# An antibody Fv against a Schistocerca replication protein A subunit

Target sequence: MSTFPAAEYTPPQPKLKICPVAKLSPYREVWVIKARVENKTIQLISNQKGEWRLFSVKLVDESGEIKATAFNQVCDKFYGLITEGREYFISQCKLKPENKRYSEVNHDYQMTFTNQTIVIPVTSPGETFT

Starting antibody, heavy and light variable domains: VH: QVQLKQSDAELVKPGASVKISCKASGYTFTYYGMHWVKQKPEQGLDWIGYIDPDDGYTKYNEKFKDKVTLTADKSSSTASMHLNSLTSEDSAVYFCKRDRRSPDYWGQGTTLTVSS VL: DILMTQSHKFMSTSVGDRVSITCKASQDINNFLAWYQQKPGRSPKVLIYSASDRHTGVPDRFTGSGSGTDFTLTISNVQSEDLTDYFCQQTLEPPDTFGVGTKLELK

Here is the predicted structure of the unmutated complex.
Amino acid sequence: MSTFPAAEYTPPQPKLKICPVAKLSPYREVWVIKARVENKTIQLISNQKGEWRLFSVKLVDESGEIKATAFNQVCDKFYGLITEGREYFISQCKLKPENKRYSEVNHDYQMTFTNQTIVIPVTSPGETFT
Amino acid sequence: QVQLKQSDAELVKPGASVKISCKASGYTFTYYGMHWVKQKPEQGLDWIGYIDPDDGYTKYNEKFKDKVTLTADKSSSTASMHLNSLTSEDSAVYFCKRDRRSPDYWGQGTTLTVSS
Amino acid sequence: DILMTQSHKFMSTSVGDRVSITCKASQDINNFLAWYQQKPGRSPKVLIYSASDRHTGVPDRFTGSGSGTDFTLTISNVQSEDLTDYFCQQTLEPPDTFGVGTKLELK
């Protein structure tokens, strides 16, 4: 009888542990969060600088919460992929300081979705990324 | 109360290596990143880098990536900065600083003198 | 990297005066600027974050203002303990960058 073909190379799994939302920082470039989406809103904004479209969400885990916003083309890309009340693995957002005067979230930073942002639905209760 | 206690001043010779430590207390060490900052007289502050003590992830200022190695020991709640191949340009006060801008916690500083 | 410029290395004043220390960013940093006080031999102490928000316990005589690229720390009714060093820092993005500082001296 014939032998099995040689096994294909399987690349190493990502080594990233799930980062608590409270610990997110612009100094950590490589991270993954596991977070529930809350307070999803969308706006069309028109002012002297022009027109743009945005949505914002609050991303929540056991450690805390963070505001995340998507603009224009990035808004169009992710708006339909992200459902309020659902949980996602999220990586590669850009982190910035939060403006505490106008923010309802308790975090020093906020996030912006980018074209590189990865959003993966959590499909199993308790699913991990390690 | 949150406290960052740094190791004592060091006097070292050119070409040597040194380790400066920062022991954290009053909070959960793995919940916050740690920054390191260099201060020379008349030259102000330079950000050296950042470490996440939970998994050892580091980000370095490009200016320092060949000079500095950051480590963290969870069991002793201690972050450490290792400087190699010391020259007189490395003489400075070095601070550890907990990540997050509010509240803002700094170590007391460690003076490093590199002298022949 | 975002450059932070404090154009006056030294400023002379008297107790009871009002003094303004300036800081300019090489690009628009919105309000993401902090002001620090540092006494000789001590670590920096934050006075102001987000350009104008006083840190807890900082006296009312310290006021931050500005946005975009031009920022000011104003000290009214200068006290003798205020005669020390002041730095700005941009907090928008890594790498952290700081002004070289302004030393406030007795006239």
């Amino acid at each position: 009888m014939s032998t099995f073909p040689a096994a294909e190379y399987t690349p190493p799994q990502p080594k990233l542990k799930i980062c608590p939302v409270a610990k997110l920082s612009p100094y950590r470039e490589v991270w993954v969060i596991k977070a529930r989406v809350e307070n999803k809103t969308i706006q069309l904004i028109s002012n002297q600088k022009g027109e743009w479209r945005l949505f914002s969400v609050k991303l929540v885990d056991e450690s805390g919460e963070i505001k995340a916003t998507a603009f224009n083309q990035v808004c169009d890309k992710f708006y339909g992929l992200i459902t309020e009340g659902r949980e996602y693995f999220i990586s590669q957002c850009k982190l910035k300081p939060e403006n505490k005067r106008y923010s309802e979230v308790n975090h020093d930073y906020q996030m912006t979705f980018t074209n590189q942002t990865i959003v993966i639905p959590v499909t199993s209760p308790g699913e991990t990324f390690t | 109360q949150v406290q960052l206690k740094q190791s004592d001043a060091e006097l070292v010779k050119p070409g040597a290596s040194v380790k400066i430590s920062c022991k954290a207390s009053g909070y959960t060490f793995t919940y916050y990143g740690m920054h390191w900052v260099k201060q020379k007289p008349e030259q102000g502050l330079d950000w050296i880098g950042y470490i996440d003590p939970d998994d050892g992830y580091t980000k370095y200022n490009e200016k320092f990536k060949d000079k500095v190695t950051l480590t963290a020991d969870k069991s002793s709640s201690t972050a450490s900065m290792h400087l190699n191949s010391l020259t007189s340009e490395d003489s400075a006060v070095y601070f550890c600083k907990r990540d997050r801008r509010s509240p803002d916690y700094w170590g007391q500083g460690t003076t490093l003198t590199v002298s022949s | 990297d975002i450059l932070m410029t404090q154009s006056h290395k030294f400023m002379s004043t008297s107790v009871g005066d009002r003094v303004s220390i300036t800081c300019k960013a090489s690009q628009d940093i919105n309000n993401f600027l902090a002001w620090y006080q540092q006494k000789p031999g001590r670590s920096p102490k934050v006075l102001i974050y987000s350009a104008s928000d006083r840190h807890t316990g900082v006296p009312d005589r310290f006021t931050g203002s500005g946005s975009g690229t031009d920022f000011t720390l104003t000290i009214s009714n200068v006290q003798s303990e205020d005669l020390t060093d002041y730095f700005c820092q941009q907090t928008l993005e890594p790498p952290d960058t700081f002004g070289v500082g302004t030393k406030l001296e007795l006239k």

The target is a Schistocerca protein resembling the 70 kDa DNA-binding subunit of replication protein A, possibly just one domain of it. The site has two main parts. The target's Lys23 and its loop from Ser25 to Glu29 face mostly the heavy chain, with Tyr27 nestled between the antibody's chains. The target's stretch from Lys94 to Tyr102, together with Asp108 and Tyr109, faces the light chain and CDR-H3.

Every structure and every effect on binding here comes from computation, not experiment. Each candidate is compared with the parent sequence, the best design up to that point. Numbering runs sequentially along each chain and follows no antibody scheme.

## CDR-H2 and the loops around it

Does heavy Asp55Glu + light Phe32Arg give stronger binding than the parent sequence?

Prediction: No, binding weakens. In CDR-H2, heavy Glu55 keeps the salt bridge to target Arg28 and reaches target Lys17. In CDR-L1, light Arg32 touches target Pro97, as the phenylalanine does. However, the pose shifts, breaking the salt bridges from heavy Asp54 to target Lys23 and from heavy Arg100 to target Asp108. Either replacement could be responsible.

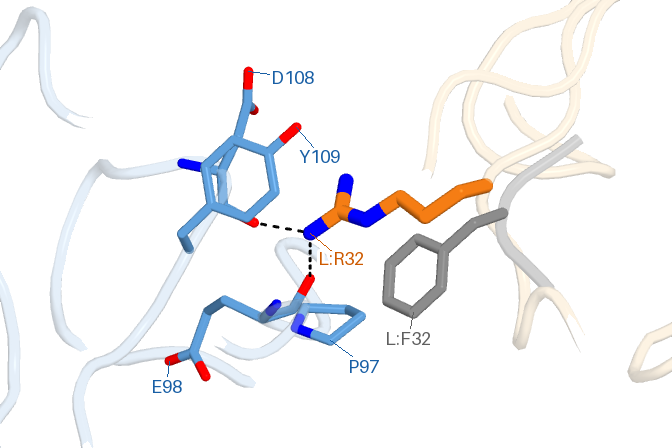
Light Phe32Arg near target Pro97, Glu98, Asp108 and Tyr109, with the old binder laid onto the new pose, the old side chain gray, the new one orange and target residues blue. These views use one predicted model apiece and draw its polar contacts as dashes; some don't hold up in repeat predictions, and the text doesn't count them.

Does heavy His35Met + heavy Asp55Tyr make a better or a worse binder?

Prediction: A far worse one. In the parent sequence, heavy His35 of CDR-H1 lies against target Tyr27, and heavy Asp55 pairs with target Arg28. The candidate cannot be placed reliably, so its contacts are unknown, though tyrosine lacks the charge for that pairing.

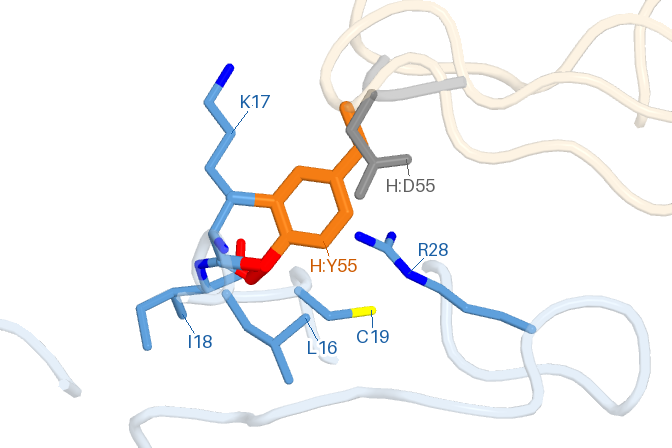
Heavy Asp55Tyr with target Leu16, Lys17, Ile18, Cys19 and Arg28.

Does heavy Lys59Arg + light Thr91Asp help or harm binding?

Prediction: It helps, and both replacements enter the parent sequence. In CDR-H2, heavy Arg59 keeps lysine's contact with target Tyr27 and salt bridge to target Glu29, while its broader tip adds a hydrogen bond to the backbone of target Pro26. Light position 91, in CDR-L3, only grazes target Pro97 before and after. Arginine seems the likelier contributor, but is not tested alone.

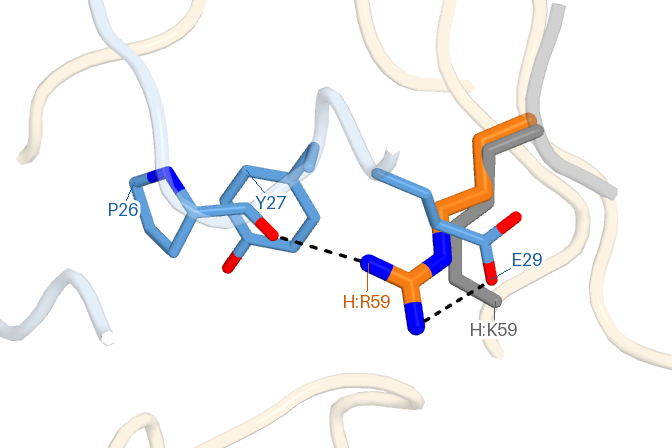
Heavy Lys59Arg with target Pro26, Tyr27 and Glu29.

## Around the target's Lys23 and Tyr27

Does heavy Thr30Asn improve the fit to the target?

Prediction: No, binding is about the same, and the parent sequence stays. This CDR-H1 position hydrogen-bonds to target Lys23 through its backbone, which either residue can supply.

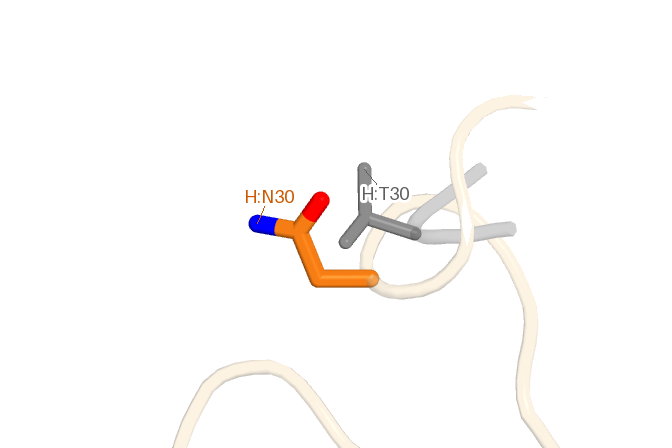
Heavy Thr30Asn, with no target residue close enough to be drawn.

Does binding survive heavy Asp54Asn + light Asp96Leu intact?

Prediction: No, it weakens sharply, and the model finds no dependable pose. Asparagine removes the charge with which heavy Asp54 pairs with target Lys23. Leucine cannot make the hydrogen bond that light Asp96, in CDR-L3, forms with target Tyr27. Either loss, or both, may matter.

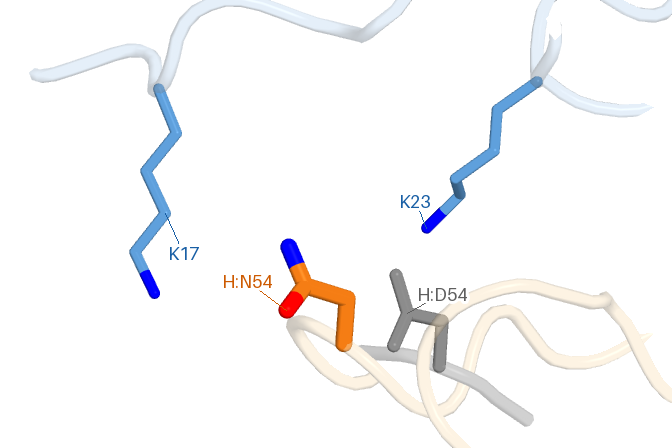
Heavy Asp54Asn with target Lys17 and Lys23.

Does heavy Tyr50Trp bind more strongly than the parent sequence?

Prediction: Yes, and the replacement is carried forward. Tyrosine at this CDR-H2 position meets only target Tyr27, whereas tryptophan also covers target Ser25 and Arg28. Nearby, heavy Tyr57 gains a hydrogen bond to the backbone of target Val30. Nothing else is replaced, so the gain belongs to tryptophan, probably because its larger ring fills more space against the loop.

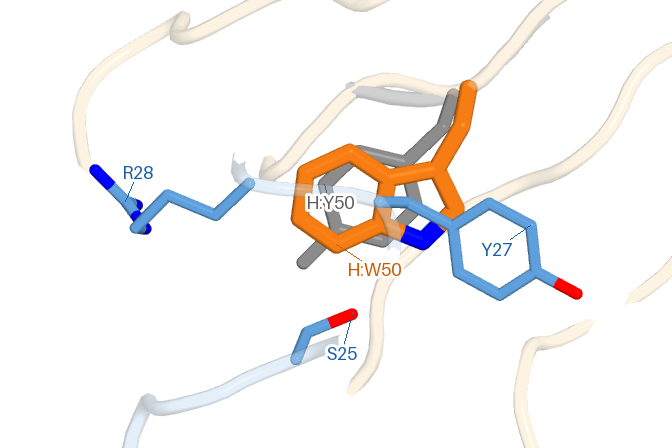
Heavy Tyr50Trp with target Ser25, Tyr27 and Arg28.

Is the binder better or worse with heavy Tyr31Lys + heavy Asp55Met?

Prediction: Worse. Heavy position 31, in CDR-H1, only brushes target Lys23 with either residue. Heavy Met55 rests against target Arg28 but cannot form a salt bridge, and heavy Asp52 loses its own bridge to that arginine. Heavy Tyr57 trades its hydrogen bonds to the target backbone for one to Arg28. Disturbing this polar network plausibly explains the decline.

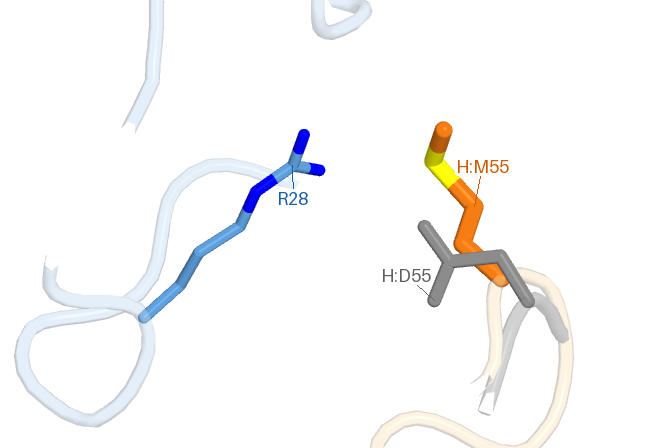
Heavy Asp55Met with target Arg28.

Is heavy His35Phe a help or a harm?

Prediction: It harms binding. Phenylalanine still lies against target Tyr27, so the local contact does not explain the result. Elsewhere some polar contacts appear, while heavy Tyr57 lets go of target Val30 and light Glu93 of target Lys94. The site may prefer histidine's smaller, polar ring.

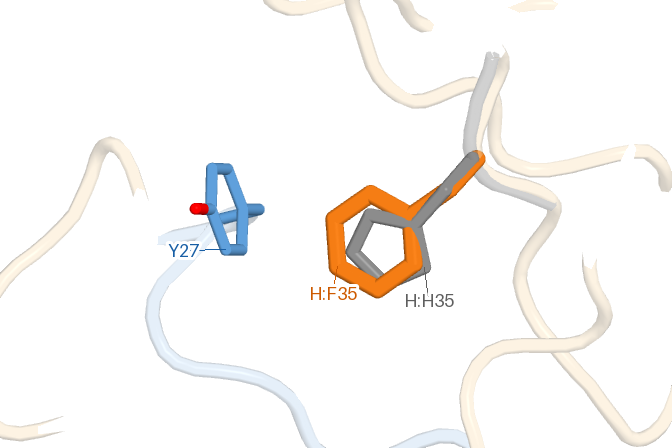
Heavy His35Phe with target Tyr27, the old binder laid onto the new pose.

## Opposite the target's Arg28 and Glu29

Does heavy Asp52Gln + heavy Arg59Glu improve complementarity?

Prediction: No, binding worsens greatly, and the placement becomes uncertain. In the parent sequence, heavy Asp52 bridges target Lys23 and Arg28, while heavy Arg59 pairs with target Glu29. Neutralizing one and reversing the other probably spoils the charge match on both sides of CDR-H2.

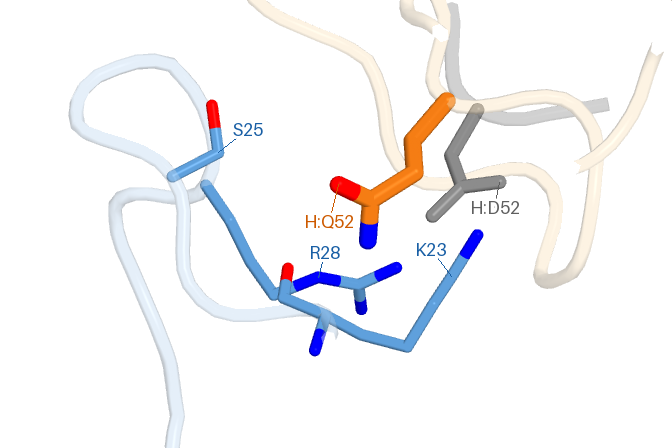
Heavy Asp52Gln with target Lys23, Ser25 and Arg28, the variant laid onto the earlier design's pose.

Does binding remain intact after heavy Arg59Ile + light Asp91Gln?

Prediction: No, it is much weaker. Heavy Ile59 still touches target Tyr27, but gives up the salt bridge to target Glu29 and the hydrogen bond to target Pro26. Heavy Tyr57 also loses its hold on the target backbone. Light position 91 remains at the fringe of target Pro97, so the missing arginine is the likelier cause.

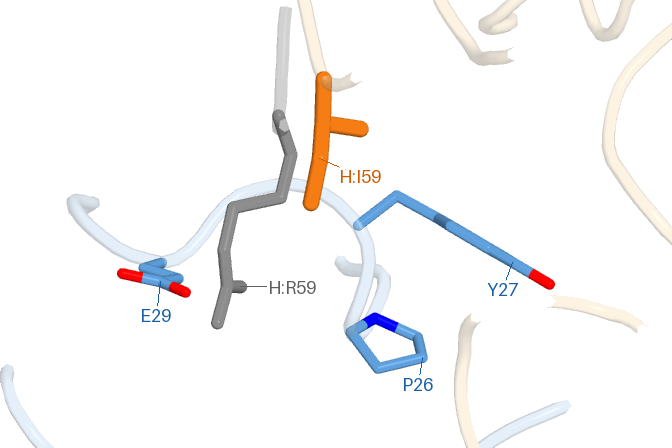
Heavy Arg59Ile with target Pro26, Tyr27 and Glu29.

Does heavy Trp50Ser + heavy Arg59Glu strengthen binding over the parent sequence?

Prediction: No, binding falls steeply. Heavy Ser50 scarcely reaches target Tyr27, where tryptophan spans target Ser25, Tyr27 and Arg28. Heavy Glu59 puts a negative charge beside target Glu29 in place of a salt bridge. Lost packing and repulsion probably both contribute.

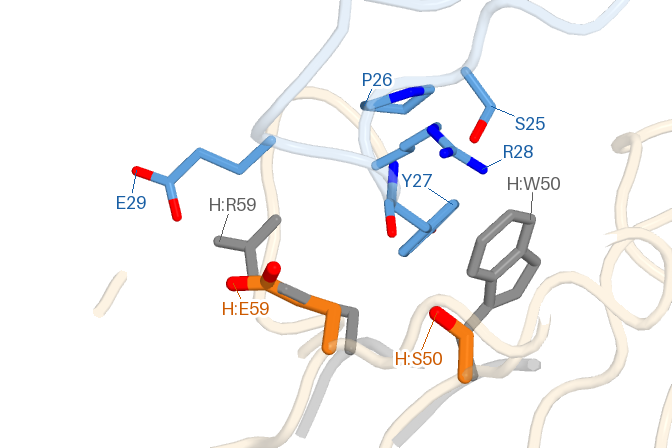
Heavy Trp50Ser + heavy Arg59Glu with the target loop from Ser25 to Glu29.

Does heavy Tyr57Thr + light Leu92Ser yield a better or a worse binder?

Prediction: A better one, which becomes the parent sequence. Heavy Tyr57 leans on target Arg28 and hydrogen-bonds to the backbone of target Glu29 and Val30; threonine instead hydrogen-bonds to Arg28. In CDR-L3, light Leu92 simply rests against target Lys96, whereas serine hydrogen-bonds to it through side chain and backbone. Light Glu93 gains a salt bridge to that lysine, and light Asp91 settles against target Pro97. Small polar groups seem to suit these basic residues, though the credit cannot be divided.

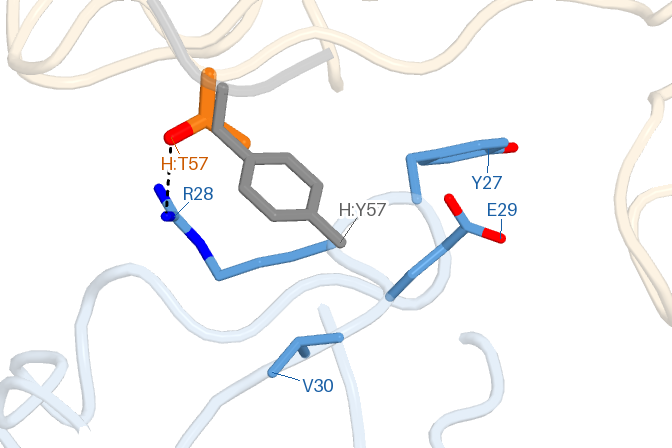
Heavy Tyr57Thr with target Tyr27, Arg28, Glu29 and Val30.

## The light-chain loops and the heavy-chain edge

Does heavy Asp54Phe + light Ser50His help binding or harm it?

Prediction: It harms it. Heavy Phe54 touches target Pro20 and Lys23 but forfeits the salt bridge, and nonpolar contact may be a poor substitute. Light position 50, in CDR-L2, stays peripheral, skimming target Glu98 instead of Asn99. Light Ser92 also loses its backbone hydrogen bond to target Lys96.

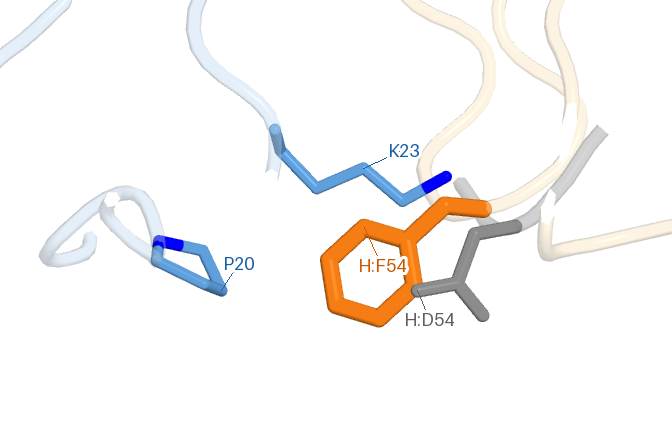
Heavy Asp54Phe with target Pro20 and Lys23.

Do the surfaces match better with light Asp91Asn + light Pro94Ala?

Prediction: No, binding is far worse. Light Asn91 draws away from target Pro97, and light Ala94 keeps proline's contact with target Tyr27 but not with Pro26. Light Ser92 no longer hydrogen-bonds to target Lys96, and heavy Asp54 loses its salt bridge to target Lys23. These replacements may together unsettle CDR-L3.

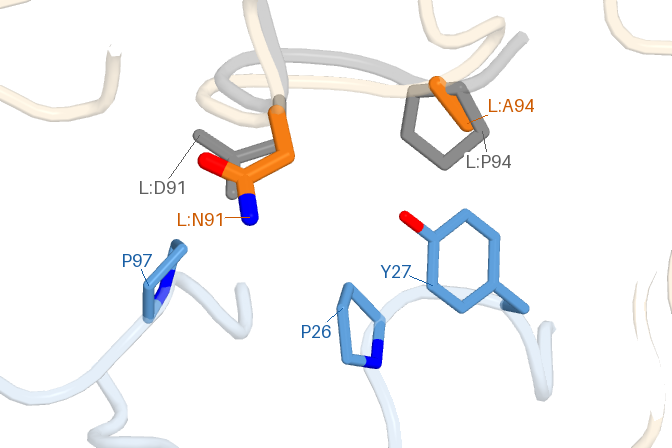
Light Asp91Asn + light Pro94Ala with target Pro26, Tyr27 and Pro97.

Does binding come through heavy Tyr31Gly + light Pro94Ile intact?

Prediction: No, it weakens. Heavy position 31 stays marginal to target Lys23, and light Ile94 meets target Pro26 and Tyr27 as proline does. Yet heavy Asp54 loses its salt bridge and light Ser92 its backbone hydrogen bond. The contacts at the replaced positions do not explain this; adding glycine or removing proline may loosen a loop.

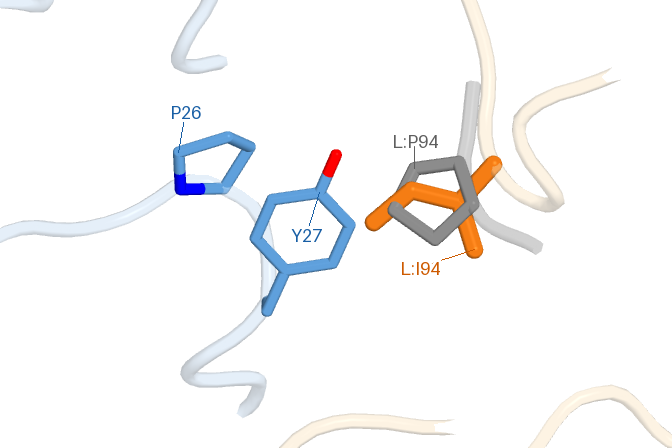
Light Pro94Ile with target Pro26 and Tyr27.

## What the target wants

The best design carries heavy Tyr50Trp + heavy Tyr57Thr + heavy Lys59Arg + light Thr91Asp + light Leu92Ser. It is predicted to bind far better than the starting antibody, with a confidently modelled interface.

Final sequence: VH: QVQLKQSDAELVKPGASVKISCKASGYTFTYYGMHWVKQKPEQGLDWIGWIDPDDGTTRYNEKFKDKVTLTADKSSSTASMHLNSLTSEDSAVYFCKRDRRSPDYWGQGTTLTVSS VL: DILMTQSHKFMSTSVGDRVSITCKASQDINNFLAWYQQKPGRSPKVLIYSASDRHTGVPDRFTGSGSGTDFTLTISNVQSEDLTDYFCQQDSEPPDTFGVGTKLELK

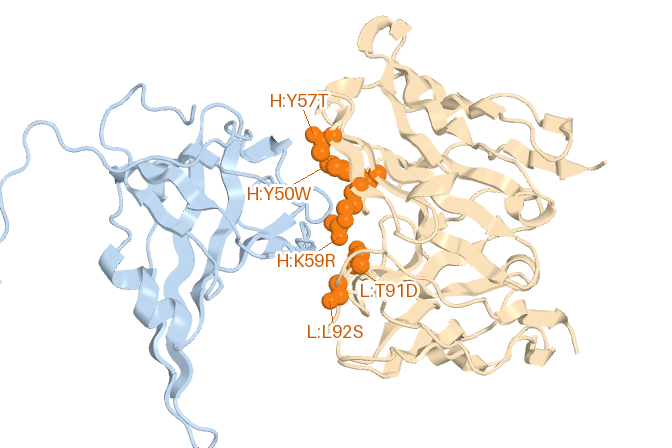
The whole final complex, target pale blue and binder pale orange, with side chains that differ from the start as orange spheres.

The predictions favor enclosing target Tyr27 with heavy His35, Trp47 and Trp50 and light Pro94, while light Asp96 supplies a hydrogen bond. Tryptophan at heavy 50 is the only improvement shown in isolation.

They also favor matched charges: aspartates at heavy 52, 54 and 55 facing target Lys23 and Arg28, and arginine at heavy 59 facing target Glu29. Small hydroxyl side chains at heavy 57 and light 92 suit target Arg28 and Lys96, at least together. In the final model, light Phe32 and Asp91 meet target Pro97, light Glu93 pairs with target Lys94 and Lys96, and heavy Arg100 pairs with target Asp108.

The predictions argue against removing the CDR-H2 charges, placing an acid beside target Glu29, shrinking heavy 50, or replacing heavy His35 or light Pro94. Apart from heavy His35Phe, these warnings rest on paired replacements, so the cost of each alone remains uncertain.